Interviewer: The target is the LCCL domain of mouse cysteine-rich secretory protein LCCL domain-containing 2.

Target sequence: MTQVVHCDTKMKDSCKGSTCNRYQCPAGCLSNKAKVFGSLFYESSSSICRAAIHYGVIDDRGGLVDVTRNGMVPFFVKSQKNGMESLSKYKPSSSF

Starting minibinder: NPELERRLAAMSDRELYEEALRLVYELIARAGGDDDEKVKAVITSEEFRLLVKEAQRREERLVARSGSPNAGGIRPPQ

A model of the two together, with the target as the first chain:
């Protein structure tokens, strides 16, 4: 199933179980203000689409992404990548 | 604990992250869960605080090293 989402849709609000939808991300998410925590893997309260831009699967034109939830990770380190600066979170949390 | 600090400082960026991950799962296993109270015990431990201190010291360099090809659950559609 493909779920149409907004630039500020969070992973934790979209996928509650082990199986997640395919997400259709709109254009324009690079300029959106929703938070992204981490690099390579992202804290579950991060925007799906902005994290996908940061990771490099899509760009500001949007597109389709598949997401797998990861387990607990110890902390998340910010970086500047693909035109976006993410945030650090130094707390163990669930990830994707 | 100066010995622990020296050991952490000597680790590569990948080793440091993997050690932090091992510590998180070990402490959660001992505490019997991963709820907020158990996570609080992890983040207040001396070992975790020292790991975080070292990670923060490296921050820019650690970011450069976190580009492992095996990381991430975000994929283009098949």
């Amino acid at each position: 199933m493909t779920q149409v989402v907004h630039c500020d849709t969070k992973m934790k609000d979209s996928c509650k179980g082990s199986t997640c939808n395919r997400y259709q991300c709109p254009a324009g998410c690079l300029s959106n203000k929703a938070k992204v925590f981490g690099s390579l893997f992202y804290e579950s309260s991060s925007s799906i689409c902005r994290a996908a831009i940061h990771y490099g699967v899509i760009d500001d034109r949007g597109g389709l992404v598949d997401v797998t939830r990861n387990g607990m990770v110890p902390f998340f380190v910010k970086s500047q990548k693909n035109g976006m600066e993410s945030l650090s979170k130094y707390k163990p949390s669930s990830s994707f | 604990n100066p010995e622990l600090e020296r050991r952490l400082a000597a680790m590569s960026d990948r080793e440091l992250y993997e050690e932090a991950l091992r510590l998180v799962y070990e402490l959660i296993a001992r505490a019997g869960g991963d709820d907020d109270e158990k996570v609080k015990a992890v983040i207040t431990s001396e070992e975790f605080r020292l790991l975080v201190k070292e990670a923060q010291r490296r921050e820019e360099r650690l970011v450069a090293r976190s580009g492992s090809p095996n990381a991430g659950g975000i994929r283009p559609p098949q």

Designer: All structures and outcomes here are computed predictions, not laboratory measurements.

Interviewer: The first trial edits the binder with Y25F, S66A and R75H. Y25 touches target M72 and hydrogen-bonds to its backbone, R75 pairs backbones with target D66, and S66 has no steady contact. Do these edits loosen the binder's hold?

Designer: No, the predicted hold is about the same, so the start remains the running best. F25 loses the hydrogen bond along with the hydroxyl but still touches target M72. H75 keeps the backbone bond, which needs no particular side chain.

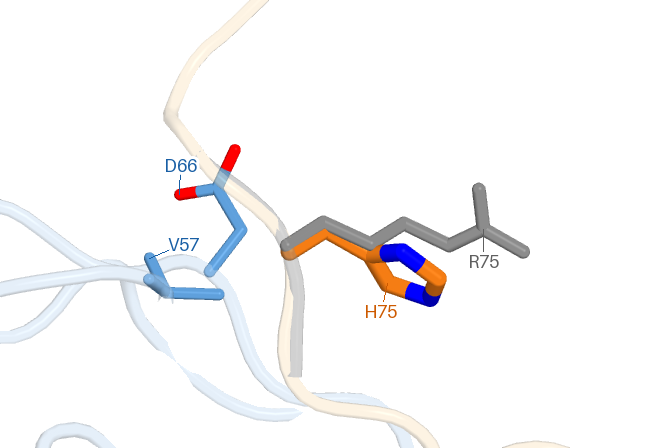
R75H near target V57 and D66, with the old side chain gray, the new one orange and target residues blue. Here and below, any dashes link polar atoms that lie close in one sampled model; the text goes by what most predictions agree on, which may be fewer bonds.

Interviewer: Binder Q56 rests against target Y90, while D36 has no lasting partner. Is the binder improved by D36S and Q56E?

Designer: It appears not; predicted binding hardly changes, and neither is kept. E56 still meets target Y90, probably because glutamate and glutamine are similar in shape.

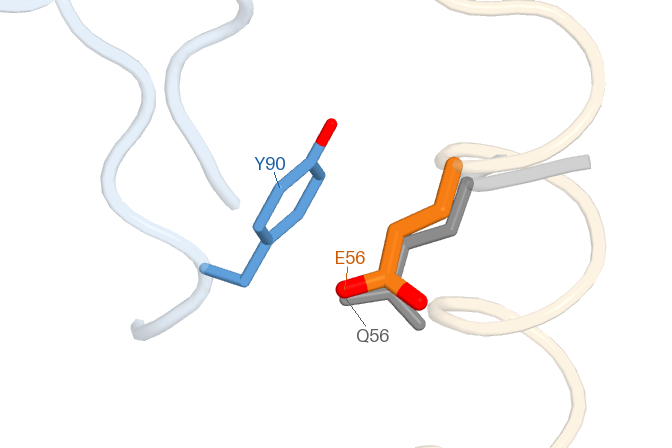
Q56E beside target Y90.

Interviewer: Binder L21 touches target P74, and G67 grazes target L40. Tell me whether L21M and G67L affect binding.

Designer: They seem to: predicted binding improves slightly, making this the running best. M21 reaches target V73 and P74, and L67 lies against target L40 and F41. Either added hydrophobic contact could be responsible.

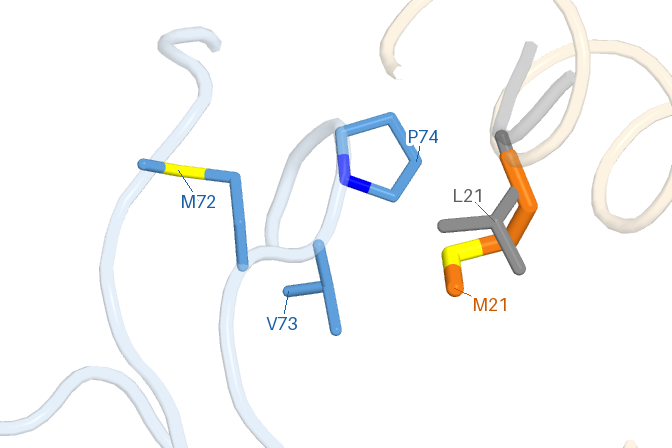
L21M beside target M72, V73 and P74.

Interviewer: Next come M21L, D36S and E54Q. Only M21 steadily touches the target, at V73 and P74. Upgrade or downgrade?

Designer: A slight predicted upgrade, and all three carry forward. The restored leucine keeps only target P74, while S36 and Q54 form no steady contacts. Binder V42 gains target P92 and binder D34 loses target M72, but the contacts don't clearly explain the gain.

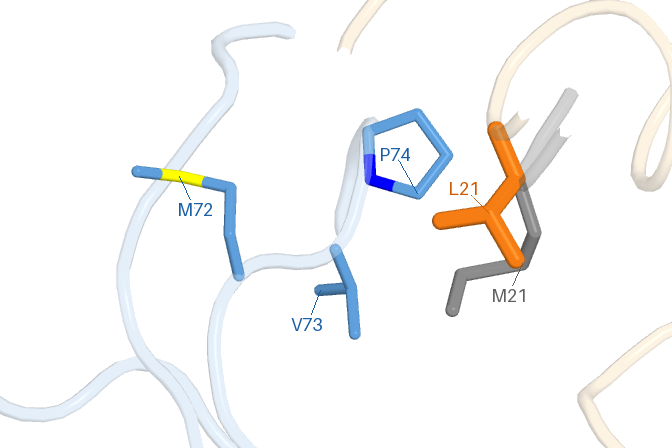
M21L beside target M72, V73 and P74.

Interviewer: Binder F48 touches target P74 and P92, and A71 touches target F41. Binder I74 sits in a pocket of target Y42, A51, A52, Y55, V57 and F96. Do F48K, A71S and I74L reduce the hold?

Designer: Yes, the predicted hold is greatly reduced, and they are dropped. No reliable bound arrangement emerges. Lost hydrophobic surface or a different shape in the pocket could be the cause.

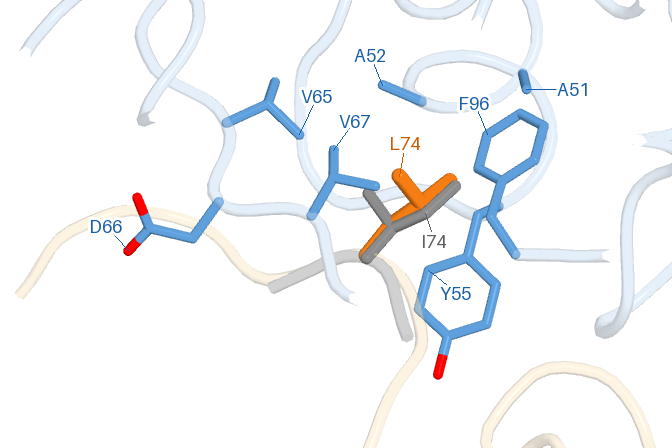
I74L among target A51, A52, Y55 and F96.

Interviewer: Binder A55 meets target F75 and Y90, L67 meets target L40, and P76 meets target V57. Do A55T, L67G and P76A improve the binder?

Designer: It appears not; modelled binding is far worse, so the running best stands. The binder's placement is uncertain. Adding glycine and removing proline may loosen the chain, or threonine may crowd the interface.

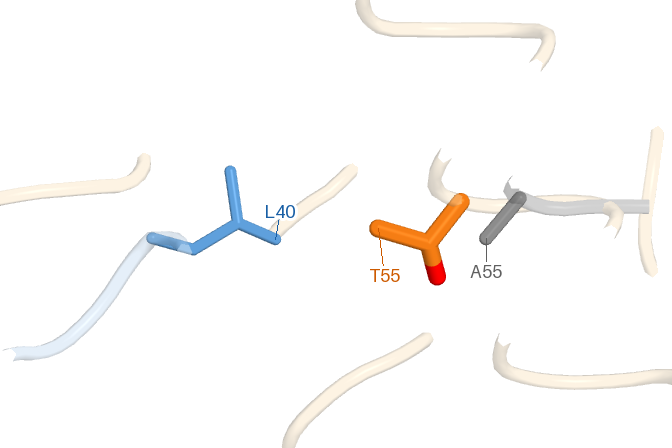
A55T near target L40, with the old binder overlaid on the new pose.

Interviewer: Binder Y25 and I28 both engage target M72, and Q56 touches target Y90. Tell me whether Y25I, I28W and Q56Y affect binding.

Designer: They seem to: predicted binding weakens sharply, and none is kept. There is no trustworthy pose to inspect, though the two larger aromatic side chains may not fit.

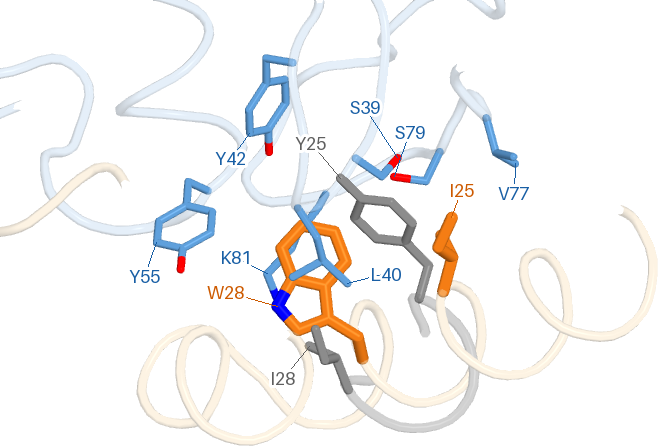
I28W and Y25I near target L40, Y42 and Y55, with the old binder overlaid on the new pose.

Interviewer: Binder Y17 contacts target P74 and F75, V24 contacts target P74 and P92, and V39 brushes target K91 and P92. Is Y17N with V24F and V39T an upgrade or a downgrade?

Designer: A large predicted downgrade, which is discarded. The binder finds no convincing position, perhaps because shrinking one side chain and enlarging another reshapes its second helix's contact face.

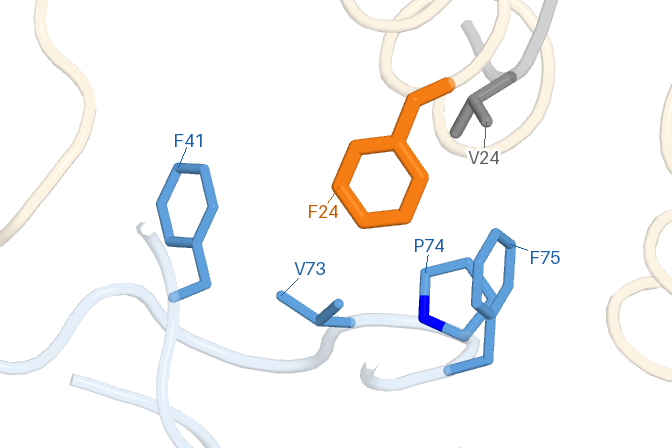
V24F near target F41, P74 and F75, with the old binder overlaid on the new pose.

Interviewer: Binder V52 touches target Y90, I74 fills the pocket, and R75 pairs with target D66. Do V52I, I74Y and R75M reduce the hold?

Designer: Yes, the computed hold falls steeply, and the running best stays. The new contacts are uncertain, but tyrosine may suit the pocket's shape less well than isoleucine.

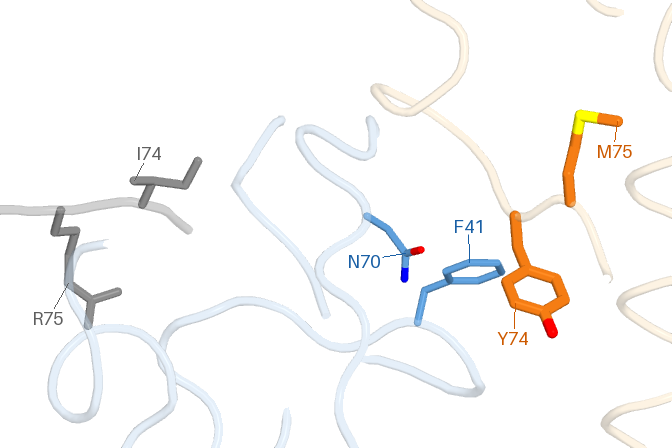
I74Y and R75M near target F41 and N70, with the old binder overlaid on the new pose.

Interviewer: Binder V42 touches target P92, and G73, next to the pocket-filling I74, pairs backbones with target T68. Is the binder improved by V42L, G73Q and I74R?

Designer: It appears not; predicted binding worsens greatly, with no dependable pose, and the edits are dropped. A charge in a largely hydrophobic pocket is a plausible cause, as is losing glycine's backbone freedom.

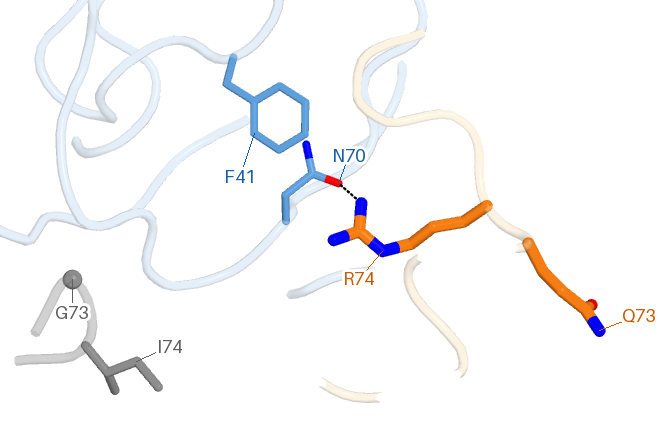
I74R and G73Q near target F41 and N70, with the old binder overlaid on the new pose.

Interviewer: Binder F48 lies against target P74 and P92, Q56 against target Y90, and A9 has no steady contact. Tell me whether A9D, F48H and Q56E affect binding.

Designer: They seem to: predicted binding improves greatly, giving a new running best. The pose shifts, and none of the new residues steadily touches the target. Binder Y17 takes over from Y25 in bonding to the backbone of target M72, while binder L21 and Y25 settle against target P92. The gain probably comes from this repositioning, though no single edit can be credited.

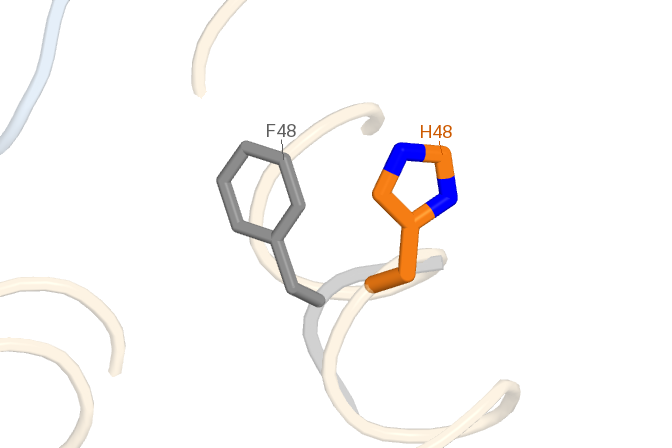
F48H, with the old binder overlaid on the new pose and no target residue close enough to draw.

Interviewer: Binder S36 now hydrogen-bonds to the backbone of target Y90, A55 touches target F75, and R65 has no steady partner. Are S36N, A55S and R65A an upgrade or a downgrade?

Designer: A predicted downgrade, so they are left behind. N36 bonds to the backbones of target S88 and Y90, S55 keeps target F75, and A65 stays uninvolved. These contacts don't explain the loss.

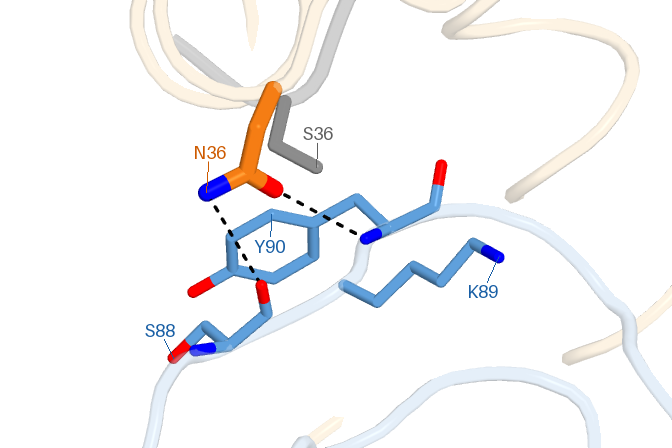
S36N beside target S88, K89 and Y90.

Interviewer: Binder D34 forms a salt bridge with target K91, and R75 bonds to target D66 and T68. Do D34S and R75H reduce the hold?

Designer: No, the predicted hold is essentially unaffected, and the running best stands. S34 trades the salt bridge for a backbone bond with target Y90, which may compensate. H75 retains only the backbone bond to target D66, suggesting arginine's extra contacts are dispensable.

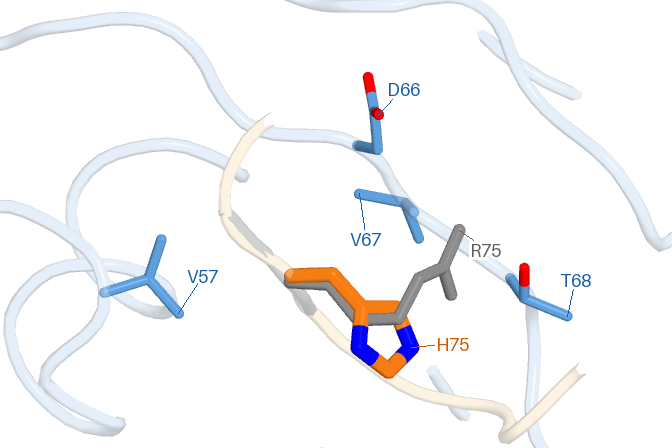
R75H near target V57, D66, V67 and T68.

Interviewer: Binder S36 bonds to target Y90, and G73 to target T68. Binder R58 lies against target F41 and V73 and bonds to the backbone of target F75. Do S36L, R58L and G73L improve the binder?

Designer: It appears not; computed binding is far worse, and none carries forward. The pose is unresolved. Leucine cannot make side-chain hydrogen bonds and allows fewer backbone shapes than glycine, so any of the three could contribute.

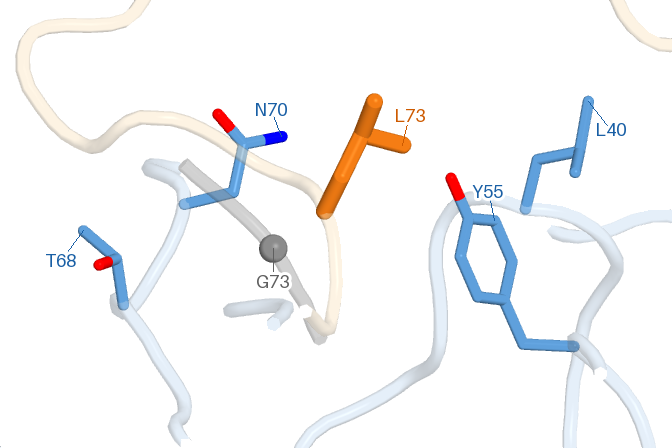
G73L near target L40, Y55, T68 and N70.

Interviewer: Binder Y25 rests on target P92, and Q54 on target P74. Tell me whether Y25I and Q54Y affect binding.

Designer: They seem to: predicted binding weakens greatly, and both are dropped. I25 only skims target P92, while Y54 touches target P74 and F75. Binder A55 loses target F75, and binder D34 loses its salt bridge. Aromatic rings stack well on proline, so losing Y25 may hurt, or Y54 may displace its neighbours.

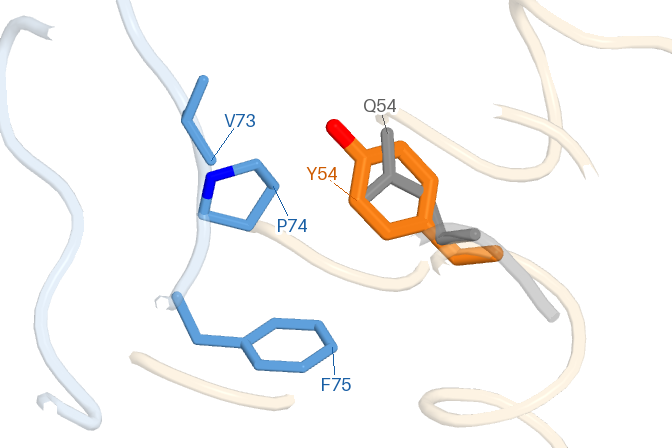
Q54Y beside target V73, P74 and F75.

Interviewer: Binder S36 bonds to target Y90, R75 to target D66 and T68, and R49 has no stable contact. Are S36Q, R49L and R75H an upgrade or a downgrade?

Designer: A downgrade in the prediction, so they are not kept. Q36 touches target K78, S88 and Y90 but lacks serine's hydrogen bond. L49 finds no partner, and H75 keeps its backbone pairing. Binder Y17 loses its hydrogen bond and D34 its salt bridge. Since R75H appears in two neutral trials, S36Q is a likelier suspect.

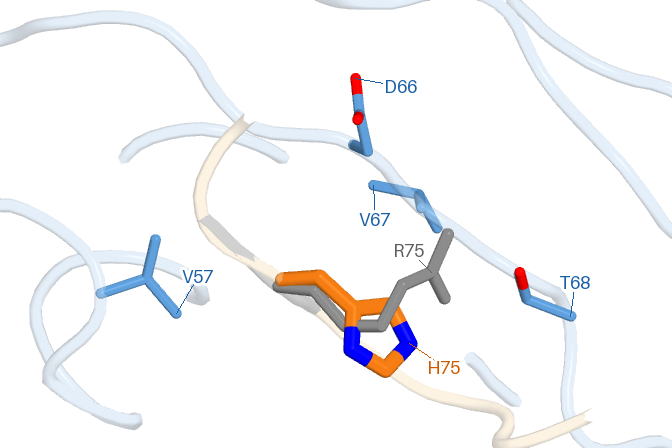
R75H beside target V57, D66, V67 and T68.

Interviewer: Binder Y17 engages target M72 and P74, Y25 touches target P92, and I74 fills the pocket, now including target V65. Do Y17A, Y25K and I74L reduce the hold?

Designer: Yes, the expected hold is far weaker, and the running best stays. No credible pose remains, possibly because two contacting rings disappear while the pocket residue changes shape.

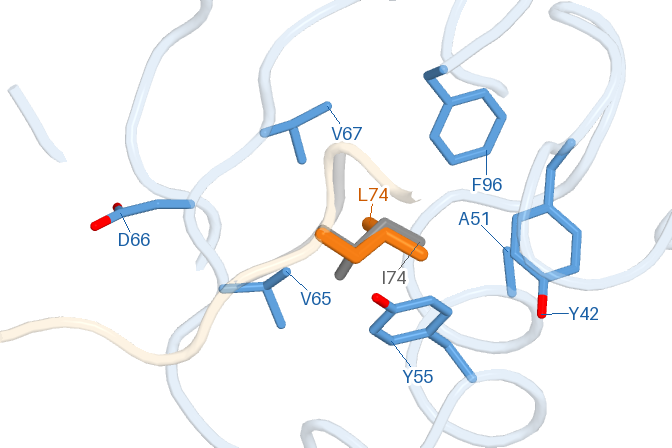
I74L among target Y42, Y55, V65 and F96.

Interviewer: Is the binder improved by S36K, R65A and R75H? Again, S36 bonds to target Y90, R75 to target D66 and T68, and R65 has no steady contact.

Designer: It appears not; predicted binding worsens, and the edits are dropped. K36 touches target Y90 without the hydrogen bond, H75 keeps only its backbone bond, and A65 adds no contact. Serine may fit best because it is small, though R65A could also matter.

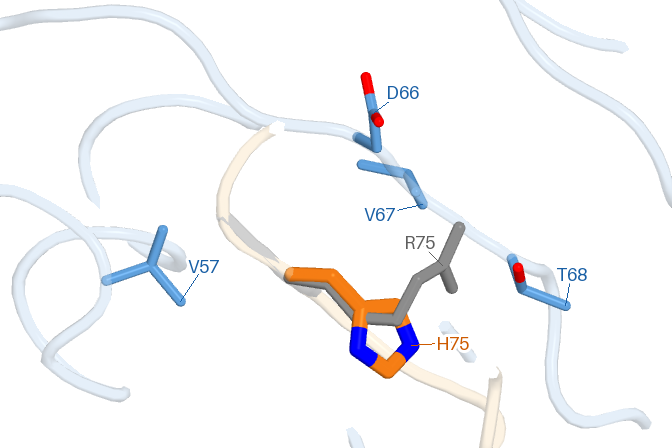
R75H with target V57, D66, V67 and T68.

Interviewer: Binder A20 and Q54 both touch target P74, and S36 bonds to target Y90. Are A20W, S36Q and Q54Y an upgrade or a downgrade?

Designer: A large predicted downgrade, also discarded. The binder cannot be placed reliably. Two bulky rings may overcrowd target P74, and losing serine may add to the cost.

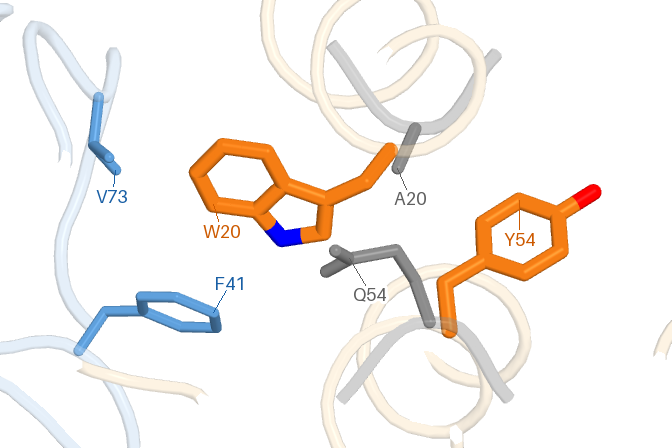
A20W and Q54Y near target F41 and V73, with the old binder overlaid on the new pose.

Interviewer: Which design is best overall?

Designer: The one carrying A9D, D36S, F48H, E54Q, Q56E and G67L. It is predicted to bind far better than the start, with a confidently modelled interface.

Final sequence: NPELERRLDAMSDRELYEEALRLVYELIARAGGDDSEKVKAVITSEEHRLLVKQAERREERLVARSLSPNAGGIRPPQ

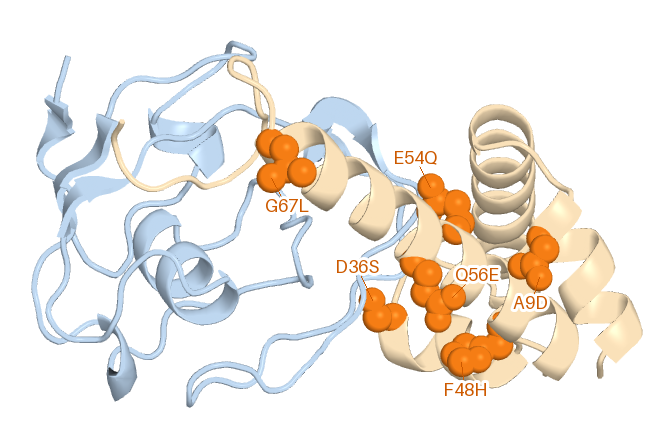
The final complex, with the target pale blue, the binder pale orange and side chains that differ from the start as orange spheres.

Interviewer: What does this target want from a binder?

Designer: The predictions favor a tail that places binder I74 in the hydrophobic pocket around target Y42, Y55 and F96. On either side, binder G73 and R75 pair backbones with target T68 and D66, and histidine also serves at 75. Binder P76 and P77 cover target V57, R22 and L64.

They also favor helices that fit closely around target P74 and P92, using aromatic Y17 and Y25, compact A20 and V24, and hydrophobic L21. Small, polar binder S36 bonds to the backbone of target Y90, and the long binder R58 reaches that of target F75.

The predictions argue against replacing binder G73 or I74, enlarging S36, or adding bulky rings at binder positions 20, 24 and 54. Each warning is an inference, because those edits always come with others.